# Editing a nanobody against phosphoribosyl-AMP cyclohydrolase

An arginine on a helix marks this site on phosphoribosyl-AMP cyclohydrolase, an enzyme of histidine biosynthesis. The binder is a 126-residue nanobody. All structures and binding outcomes here are computed, not measured.

Target sequence: MPDLFPSLKYHDGLIPVIVQDAKTLQVLMFAFANEEAVSLTRSTGYAHYFSRSRNKLWKKGEESGHLQKIVRICVDCDEDCLLYLVEQTGCACHEGYASCFFRTMEGEVILPRLKDPADIYSR

Starting nanobody: QVQLVESGGGLVQPGGSLRLSCAASGFGEGAFGFNVMGWFRQAPGQGLEAVAAISPGGGRTYYADSVKGRFTISRDNSKNTLYLQMNSLRAEDTAVYYCAASASGGVTNPSKWYYWGQGTLVTVSS

Co-folded model of the target and the binder:
């Protein structure tokens, strides 16, 4: 029987997050969140993540305006992964694609570039 | 920033009733409804005890065995408010009652709750 009050399982202080467009169901990105990022996501209604490479918490789209408004937060069956269903403003990918998964493993680009990366952060 | 403010505490005779409220502010629009809410209590000289918890949508609840059948947790997401209806009060219910929000783990573990109120005193005495 699933736990009605899930207990989130963090590994080394992080939980993986799959991010999906709430309308199209397109997978937009994958990121990690620490406890603070998850709490801020729940309290603000906008997605926050933890950058392993920068070792810091960040609000997705804070600089670009490409915010991810939370529609629903789901927990996987093992309680060690989150799914954020979001209303994505603009592009989820800093390269100007709707999704960070814009190319195949062989390097073939399979999504159109919607915005020039220079225009995303030039504001 | 999130703030939780409890009210409704006071002095009541055994067998009486009180209704506690917790007014939440600082949540983004609609975001209160993404959060598990709960009540904890602390009697003099004791640790924090989980009293009740309620799911973000209000459809699921937890109660400590000591309060089952006497206390009812509820929430109104349109008013960003959490409630605890306390009936058939006993001397052992005397405690400071705290509102808590945004559990990241098991709802009975105080260390897993991110936001806390200042507390409201409930005294059950003749």

Numbering runs sequentially along each chain, without an antibody scheme. The target's Arg42 meets the nanobody's Phe34 and Asn35 in the CDR1 loop and Ala103 in CDR3. Nearby, a target loop presents Phe5 to the nanobody's Val36, Ala53, Arg60, Tyr62 and Val107. Each mutant is made from and compared with the working design, the best so far.

## G28D and V107I

The binder's Gly28 (CDR1) forms a backbone-to-backbone hydrogen bond with target Ser43, and its Val107 (CDR3) rests against target Phe5. With aspartate and isoleucine there, where does the mutant stand?

Prediction: Far behind the working design, with no reliable placement on the target. Aspartate may disturb a backbone shape that glycine allows, or isoleucine may crowd Phe5, but the effects cannot be separated.

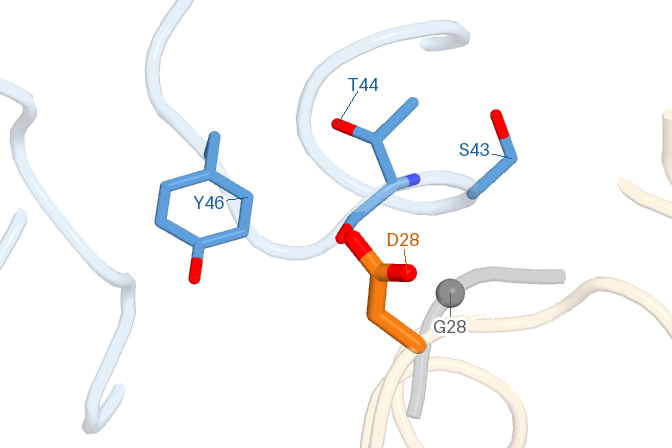
G28D beside target Ser43, Thr44 and Tyr46, with the old residue gray, the new one orange and the target blue, as in every close-up. Each close-up shows one of several predicted models, with close polar atoms joined by dashes; only those that persist from model to model count as bonds in the text.

## A31E

The binder's Ala31 (CDR1) sits against the target helix at Ser43 and Thr44. Does glutamate there leave binding intact?

Prediction: No, it greatly impairs binding, and the complex becomes uncertain. A spot that suits a methyl group probably cannot accommodate a long, charged side chain.

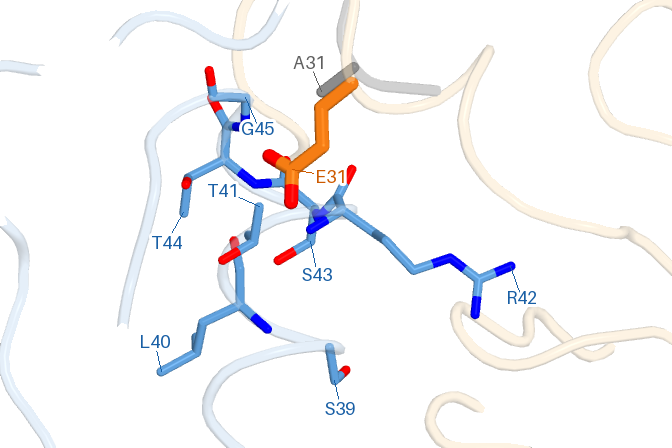
A31E, laid onto the earlier design's pose, beside target residues Ser39 through Gly45.

## F27H and G105Y

The binder's Phe27 (CDR1) leans on target Ser43, while its Gly105 (CDR3) grazes target Pro6 and Ser7. What consequence do histidine and tyrosine have?

Prediction: Binding becomes much weaker, and no dependable pose emerges. Either the more polar ring at 27 or the added bulk at 105 could be responsible.

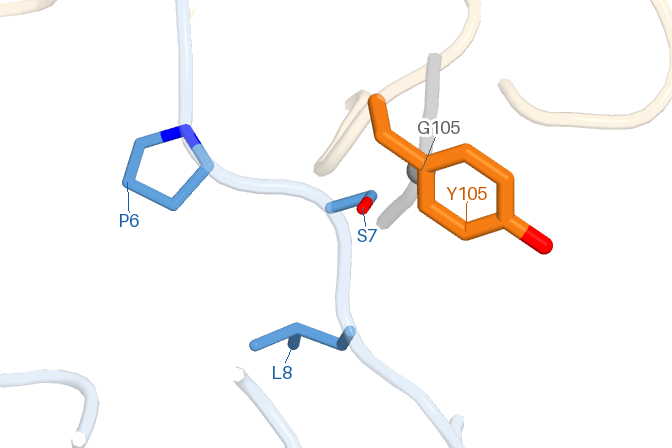
G105Y beside target Pro6, Ser7 and Leu8.

## F34Q and G106H

The binder's Phe34 nestles among target Arg42, Gly45, Ile70 and Val71, and its backbone hydrogen-bonds to that arginine. Gly106 (CDR3) skims target Ser7. Where do glutamine and histidine put the mutant?

Prediction: Far behind, without a trustworthy docking position. Glutamine probably covers this largely nonpolar patch poorly, though the histidine may also hurt.

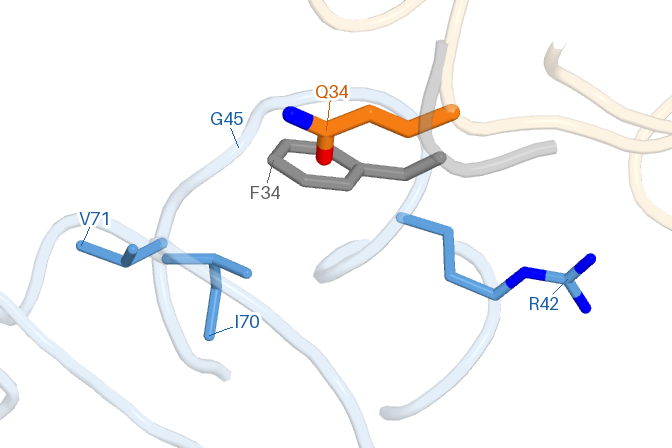
F34Q with target Arg42, Gly45, Ile70 and Val71.

## F34R and S104L

Arginine replaces the binder's Phe34 beside target Arg42. Leucine replaces Ser104 (CDR3), whose backbone hydrogen-bonds to that of target Leu8. Is binding preserved?

Prediction: No, it suffers severely, and the nanobody's placement is unclear. Two neighboring arginines may repel each other, but leucine's share is unknown.

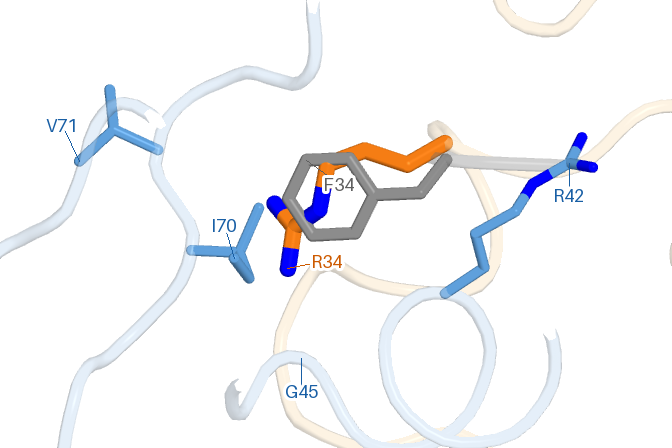
F34R with target Arg42, Gly45, Ile70 and Val71.

## S104D

The binder's Ser104 holds target Leu8 backbone to backbone. What does aspartate at this position do to binding?

Prediction: Binding becomes stronger. Asp104 hydrogen-bonds to the Leu8 backbone and also packs against that residue. The binder's Gly105 gains a backbone hydrogen bond with target Pro6, while its Tyr114 loses contact with target Glu35. A short hydrogen-bond acceptor seems to seat CDR3 better along the target loop. S104D is carried forward.

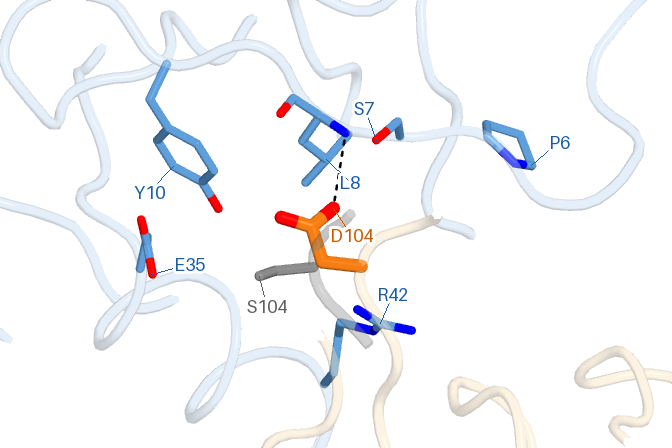
S104D with target Pro6, Ser7, Leu8, Tyr10, Glu35 and Arg42.

## R60Y and Y115A

The binder's Arg60 (CDR2) now only brushes target Leu4 and Phe5. Its Tyr115 (CDR3) hydrogen-bonds to target Ser39 and Ser43 and lies against the latter. How does a mutant with tyrosine at 60 and alanine at 115 compare?

Prediction: Ahead of the working design. Tyr60 settles against Leu4, and Ala115 makes no lasting contact. The binder's Ala103, Asp104 and Tyr114 gain packing against target Arg42, Ser7 and Ser43, respectively. A ring plausibly suits leucine better than a charged group does, and less bulk at 115 may let CDR3 sit closer. Both edits are carried forward.

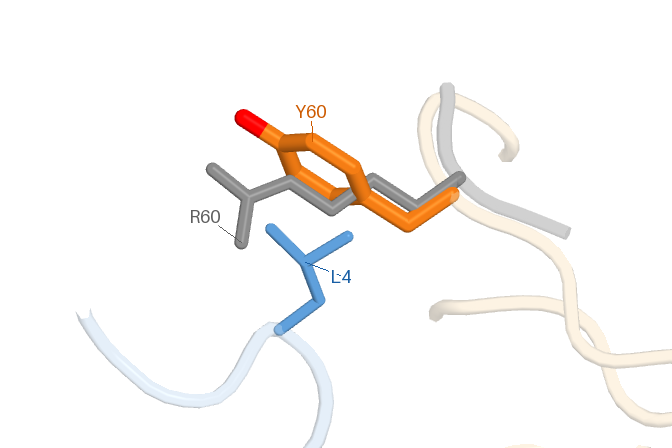
R60Y beside target Leu4.

## V107Y

The binder's Val107 is among the residues surrounding target Phe5. Does tyrosine there leave binding intact?

Prediction: No, it impairs binding greatly. Tyr107 still meets Phe5, but the binder's Phe34 loses target Val71. The larger ring may shift the nanobody enough to loosen the other side of the interface.

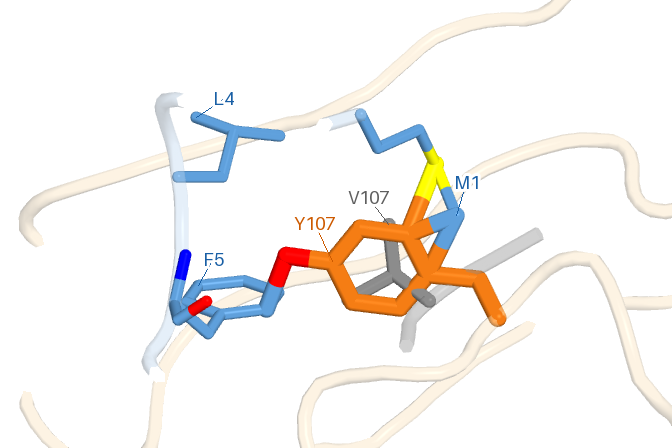
V107Y with target Met1, Leu4 and Phe5.

## I54W

The binder's Ile54 (CDR2) makes only glancing contact with target Phe5. What consequence does tryptophan have?

Prediction: Binding becomes much weaker. Trp54 remains marginal, while the binder's Tyr60 gains target Phe5 and its Ala103 gains target Val38. These contacts do not explain the loss.

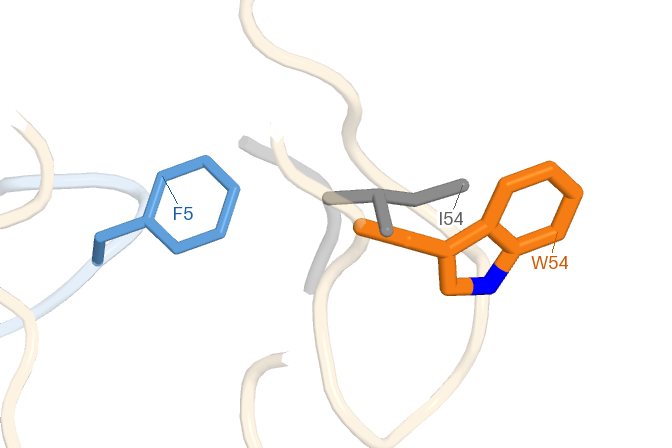
I54W beside target Phe5.

## F34V and G105L

The binder's Phe34 covers the patch beside target Arg42, and its Gly105 bonds to the backbone of target Pro6. Where do valine and leucine leave the mutant?

Prediction: Far behind, with no credible pose. Valine is nonpolar but may be too short to span the patch, and leucine may distort CDR3.

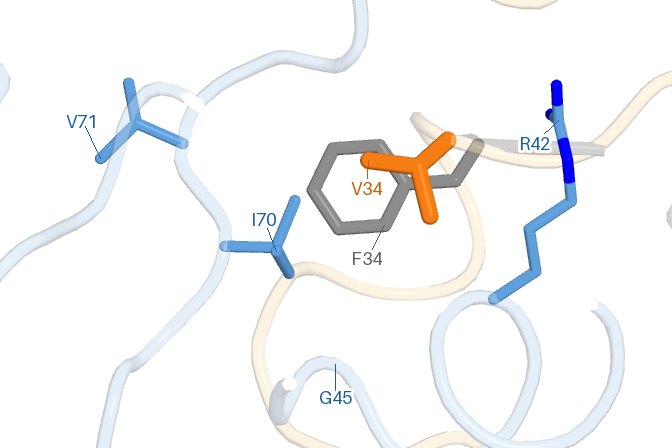
F34V with target Arg42, Gly45, Ile70 and Val71.

## A31R and F34N

The binder's Ala31 now rests on target Thr44, close to where its Phe34 meets target Arg42 and Gly45. Does binding hold up with arginine at 31 and asparagine at 34?

Prediction: No, it falls sharply, and the arrangement of the complex is unresolved. Crowding at 31 and lost nonpolar packing at 34 are both plausible causes.

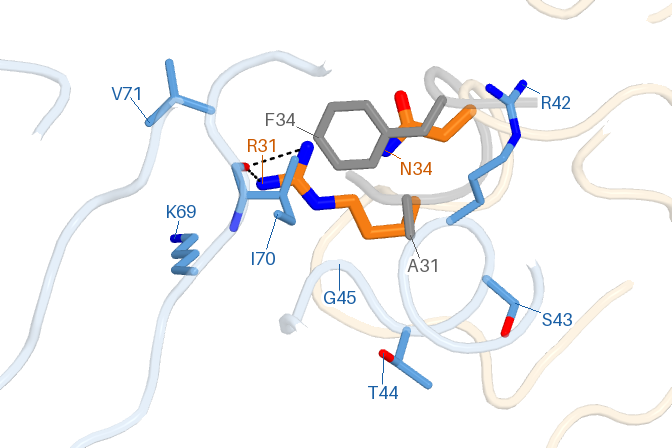
F34N and A31R with target Arg42 through Gly45 and Lys69 through Val71.

## S55G and S102T

The binder's Ser55 (CDR2) lies against target Phe5, and its Ser102 (CDR3) just reaches target Arg42. What effect do glycine and threonine have?

Prediction: Binding becomes weaker. Gly55 hardly meets Phe5, and Thr102 has no consistent partner. The binder's Tyr60 picks up Phe5, but its Asp104 loses packing against target Ser7. Thinner contact at 55 or a shifted CDR3 may account for the decline.

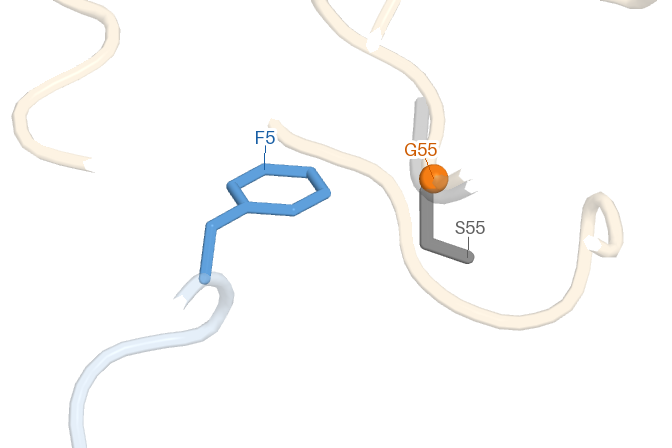
S55G beside target Phe5.

## D104H

The binder's Asp104 hydrogen-bonds to target Ser7 and the backbone of target Leu8, packing against both. Where does the histidine mutant stand?

Prediction: Behind the working design. His104 has a backbone bond with Leu8, hydrogen-bonds to target Tyr10 and Ser39, and touches target Glu35 and Val38. The binder's Tyr60 gains target Phe5, but its Gly105 loses the bond with target Pro6. Reaching toward the helix apparently fails to repay a looser hold on the loop.

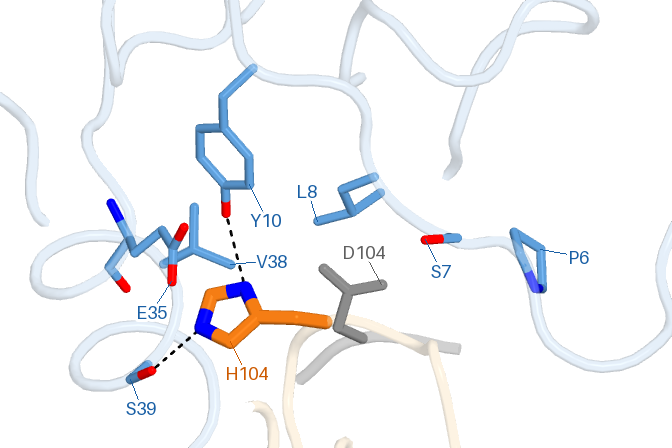
D104H with target Pro6, Ser7, Leu8, Tyr10, Glu35, Val38 and Ser39.

## S55N and G105Y

The binder's Ser55 contacts target Phe5, and its Gly105 pairs with the backbone of target Pro6. Do asparagine and tyrosine leave binding intact?

Prediction: No, they impair it greatly. Asn55 loses steady contact. Tyr105 bonds to the backbone of target Ser7 instead, and both hydrogen-bonds to and lies against target Arg42. The binder's Ala103 gains target Val38 and Ser39, and its Lys112 forms a salt bridge with target Glu35. Despite these additions, the changed fit around Phe5 and Pro6 may cost more.

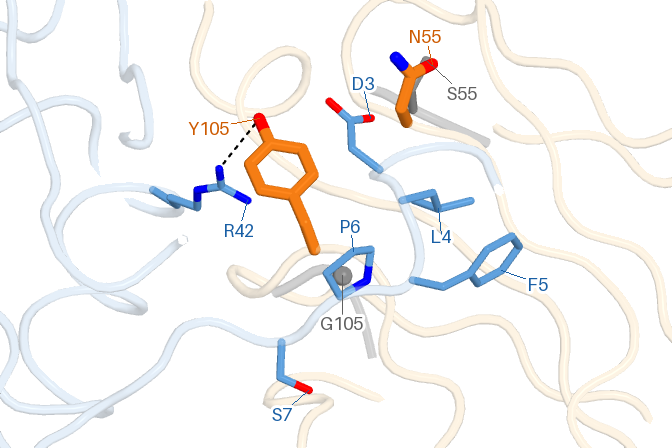
G105Y and S55N with target Asp3 through Ser7 and Arg42.

## A115Y

The binder's Ala115 has no regular contact with the target. What follows from restoring the original tyrosine?

Prediction: Binding becomes weaker. Tyr115 again hydrogen-bonds to target Ser39 and rests on target Ser43, but the packing gained earlier by the binder's Ala103, Asp104 and Tyr114 disappears. This isolates a benefit of alanine, which probably leaves room for the rest of CDR3.

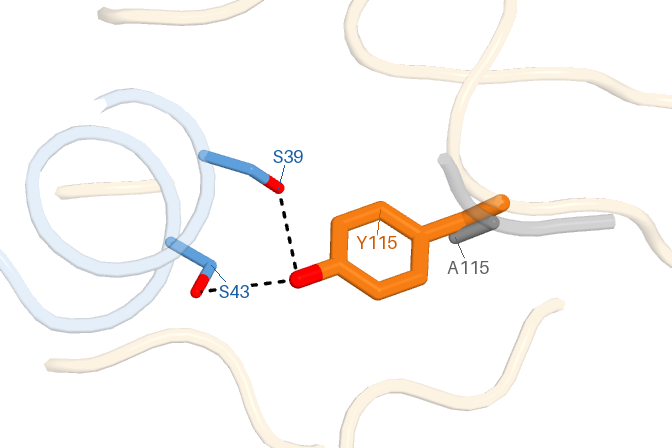
A115Y beside target Ser39 and Ser43.

## F34K and D104P

The binder's Phe34 sits between target Arg42 and the strand bearing Ile70 and Val71, while its Asp104 grips target Ser7 and Leu8. How does a mutant with lysine and proline compare?

Prediction: Far behind, with no reliable binding geometry. Lysine brings positive charge near Arg42, and proline lacks both a carboxylate and a backbone NH, so either could be disruptive.

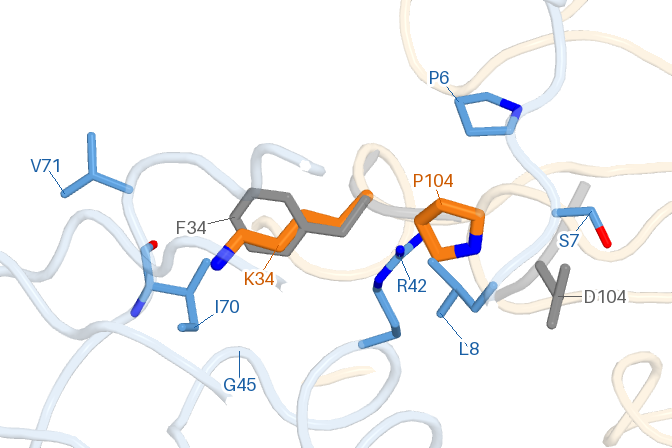
F34K and D104P, laid onto the earlier design's pose, with target Pro6 through Leu8, Arg42, Gly45, Ile70 and Val71.

## A31L and S55G

The binder's Ala31 touches target Thr44, and its Ser55 touches target Phe5. Is binding preserved with leucine and glycine?

Prediction: No, it drops steeply, and the pose is uncertain. The earlier mutant containing S55G loses less, which hints at crowding by leucine without isolating it.

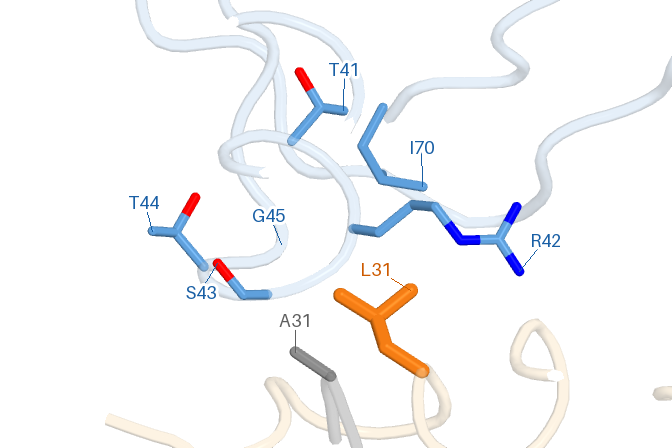
A31L with target Thr41 through Gly45 and Ile70.

## A31G and F34K

Glycine removes the methyl group that the binder's Ala31 sets against target Thr44, and lysine replaces its Phe34 beside target Arg42. What is the consequence?

Prediction: Binding becomes much weaker, and no convincing complex forms. Every mutant lacking Phe34 fares similarly, so this says little about glycine at 31.

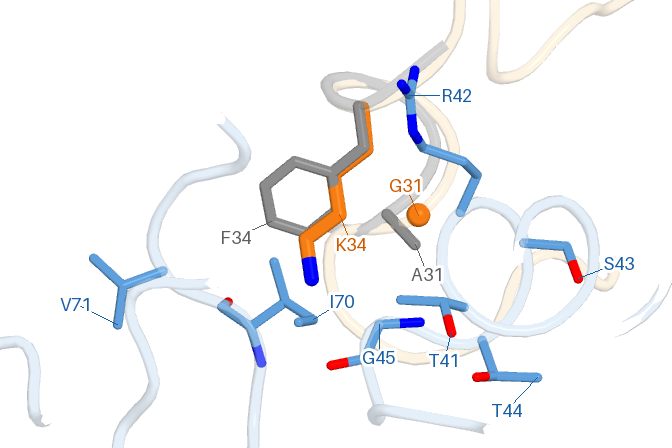
F34K and A31G, laid onto the earlier design's pose, with target Thr41 through Gly45, Ile70 and Val71.

## The final design: R60Y, S104D and Y115A

The best design overall carries these three edits. It has a confidently modelled interface and is predicted to bind far better than the starting nanobody.

Final sequence: QVQLVESGGGLVQPGGSLRLSCAASGFGEGAFGFNVMGWFRQAPGQGLEAVAAISPGGGYTYYADSVKGRFTISRDNSKNTLYLQMNSLRAEDTAVYYCAASADGGVTNPSKWYAWGQGTLVTVSS

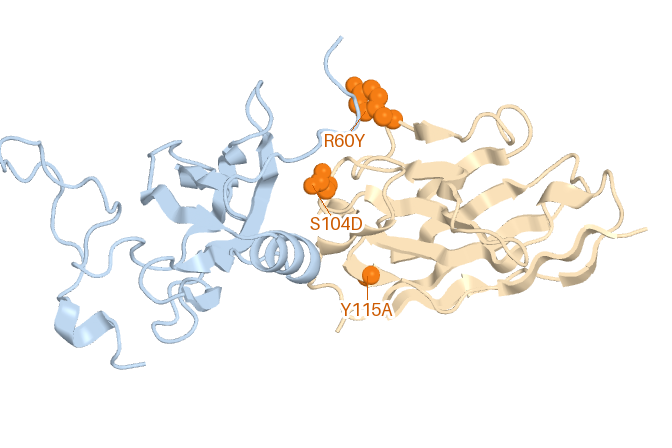
The whole final complex, with the target pale blue, the binder pale orange and side chains that differ from the start as orange spheres.

## What does this target want from a binder?

Around target Arg42, the predictions favor keeping the binder's Phe34, whose ring reaches target Ile70 and Val71, and a small alanine at 31. Every replacement of Phe34 accompanies a large predicted loss, although none is tested alone.

Along the target loop from Pro6 to Leu8, they favor aspartate at binder position 104 for hydrogen bonding, with glycine kept at 105. Alanine at 115 is preferred to tyrosine, apparently because it lets other CDR3 residues pack.

Target Phe5 is enclosed by the binder's Val36, Ser55, Tyr62 and Val107, a mix of compact side chains and a ring. The binder's Tyr60 covers target Leu4, though its separate benefit is untested.

The predictions disfavor glutamate at binder position 31, histidine at 104 and large rings at 54 or 107. Less certainly, they also disfavor other long side chains at 31 and bulk at 105. Several mutants add contacts yet are expected to bind more weakly, so a new contact is best judged by what it displaces.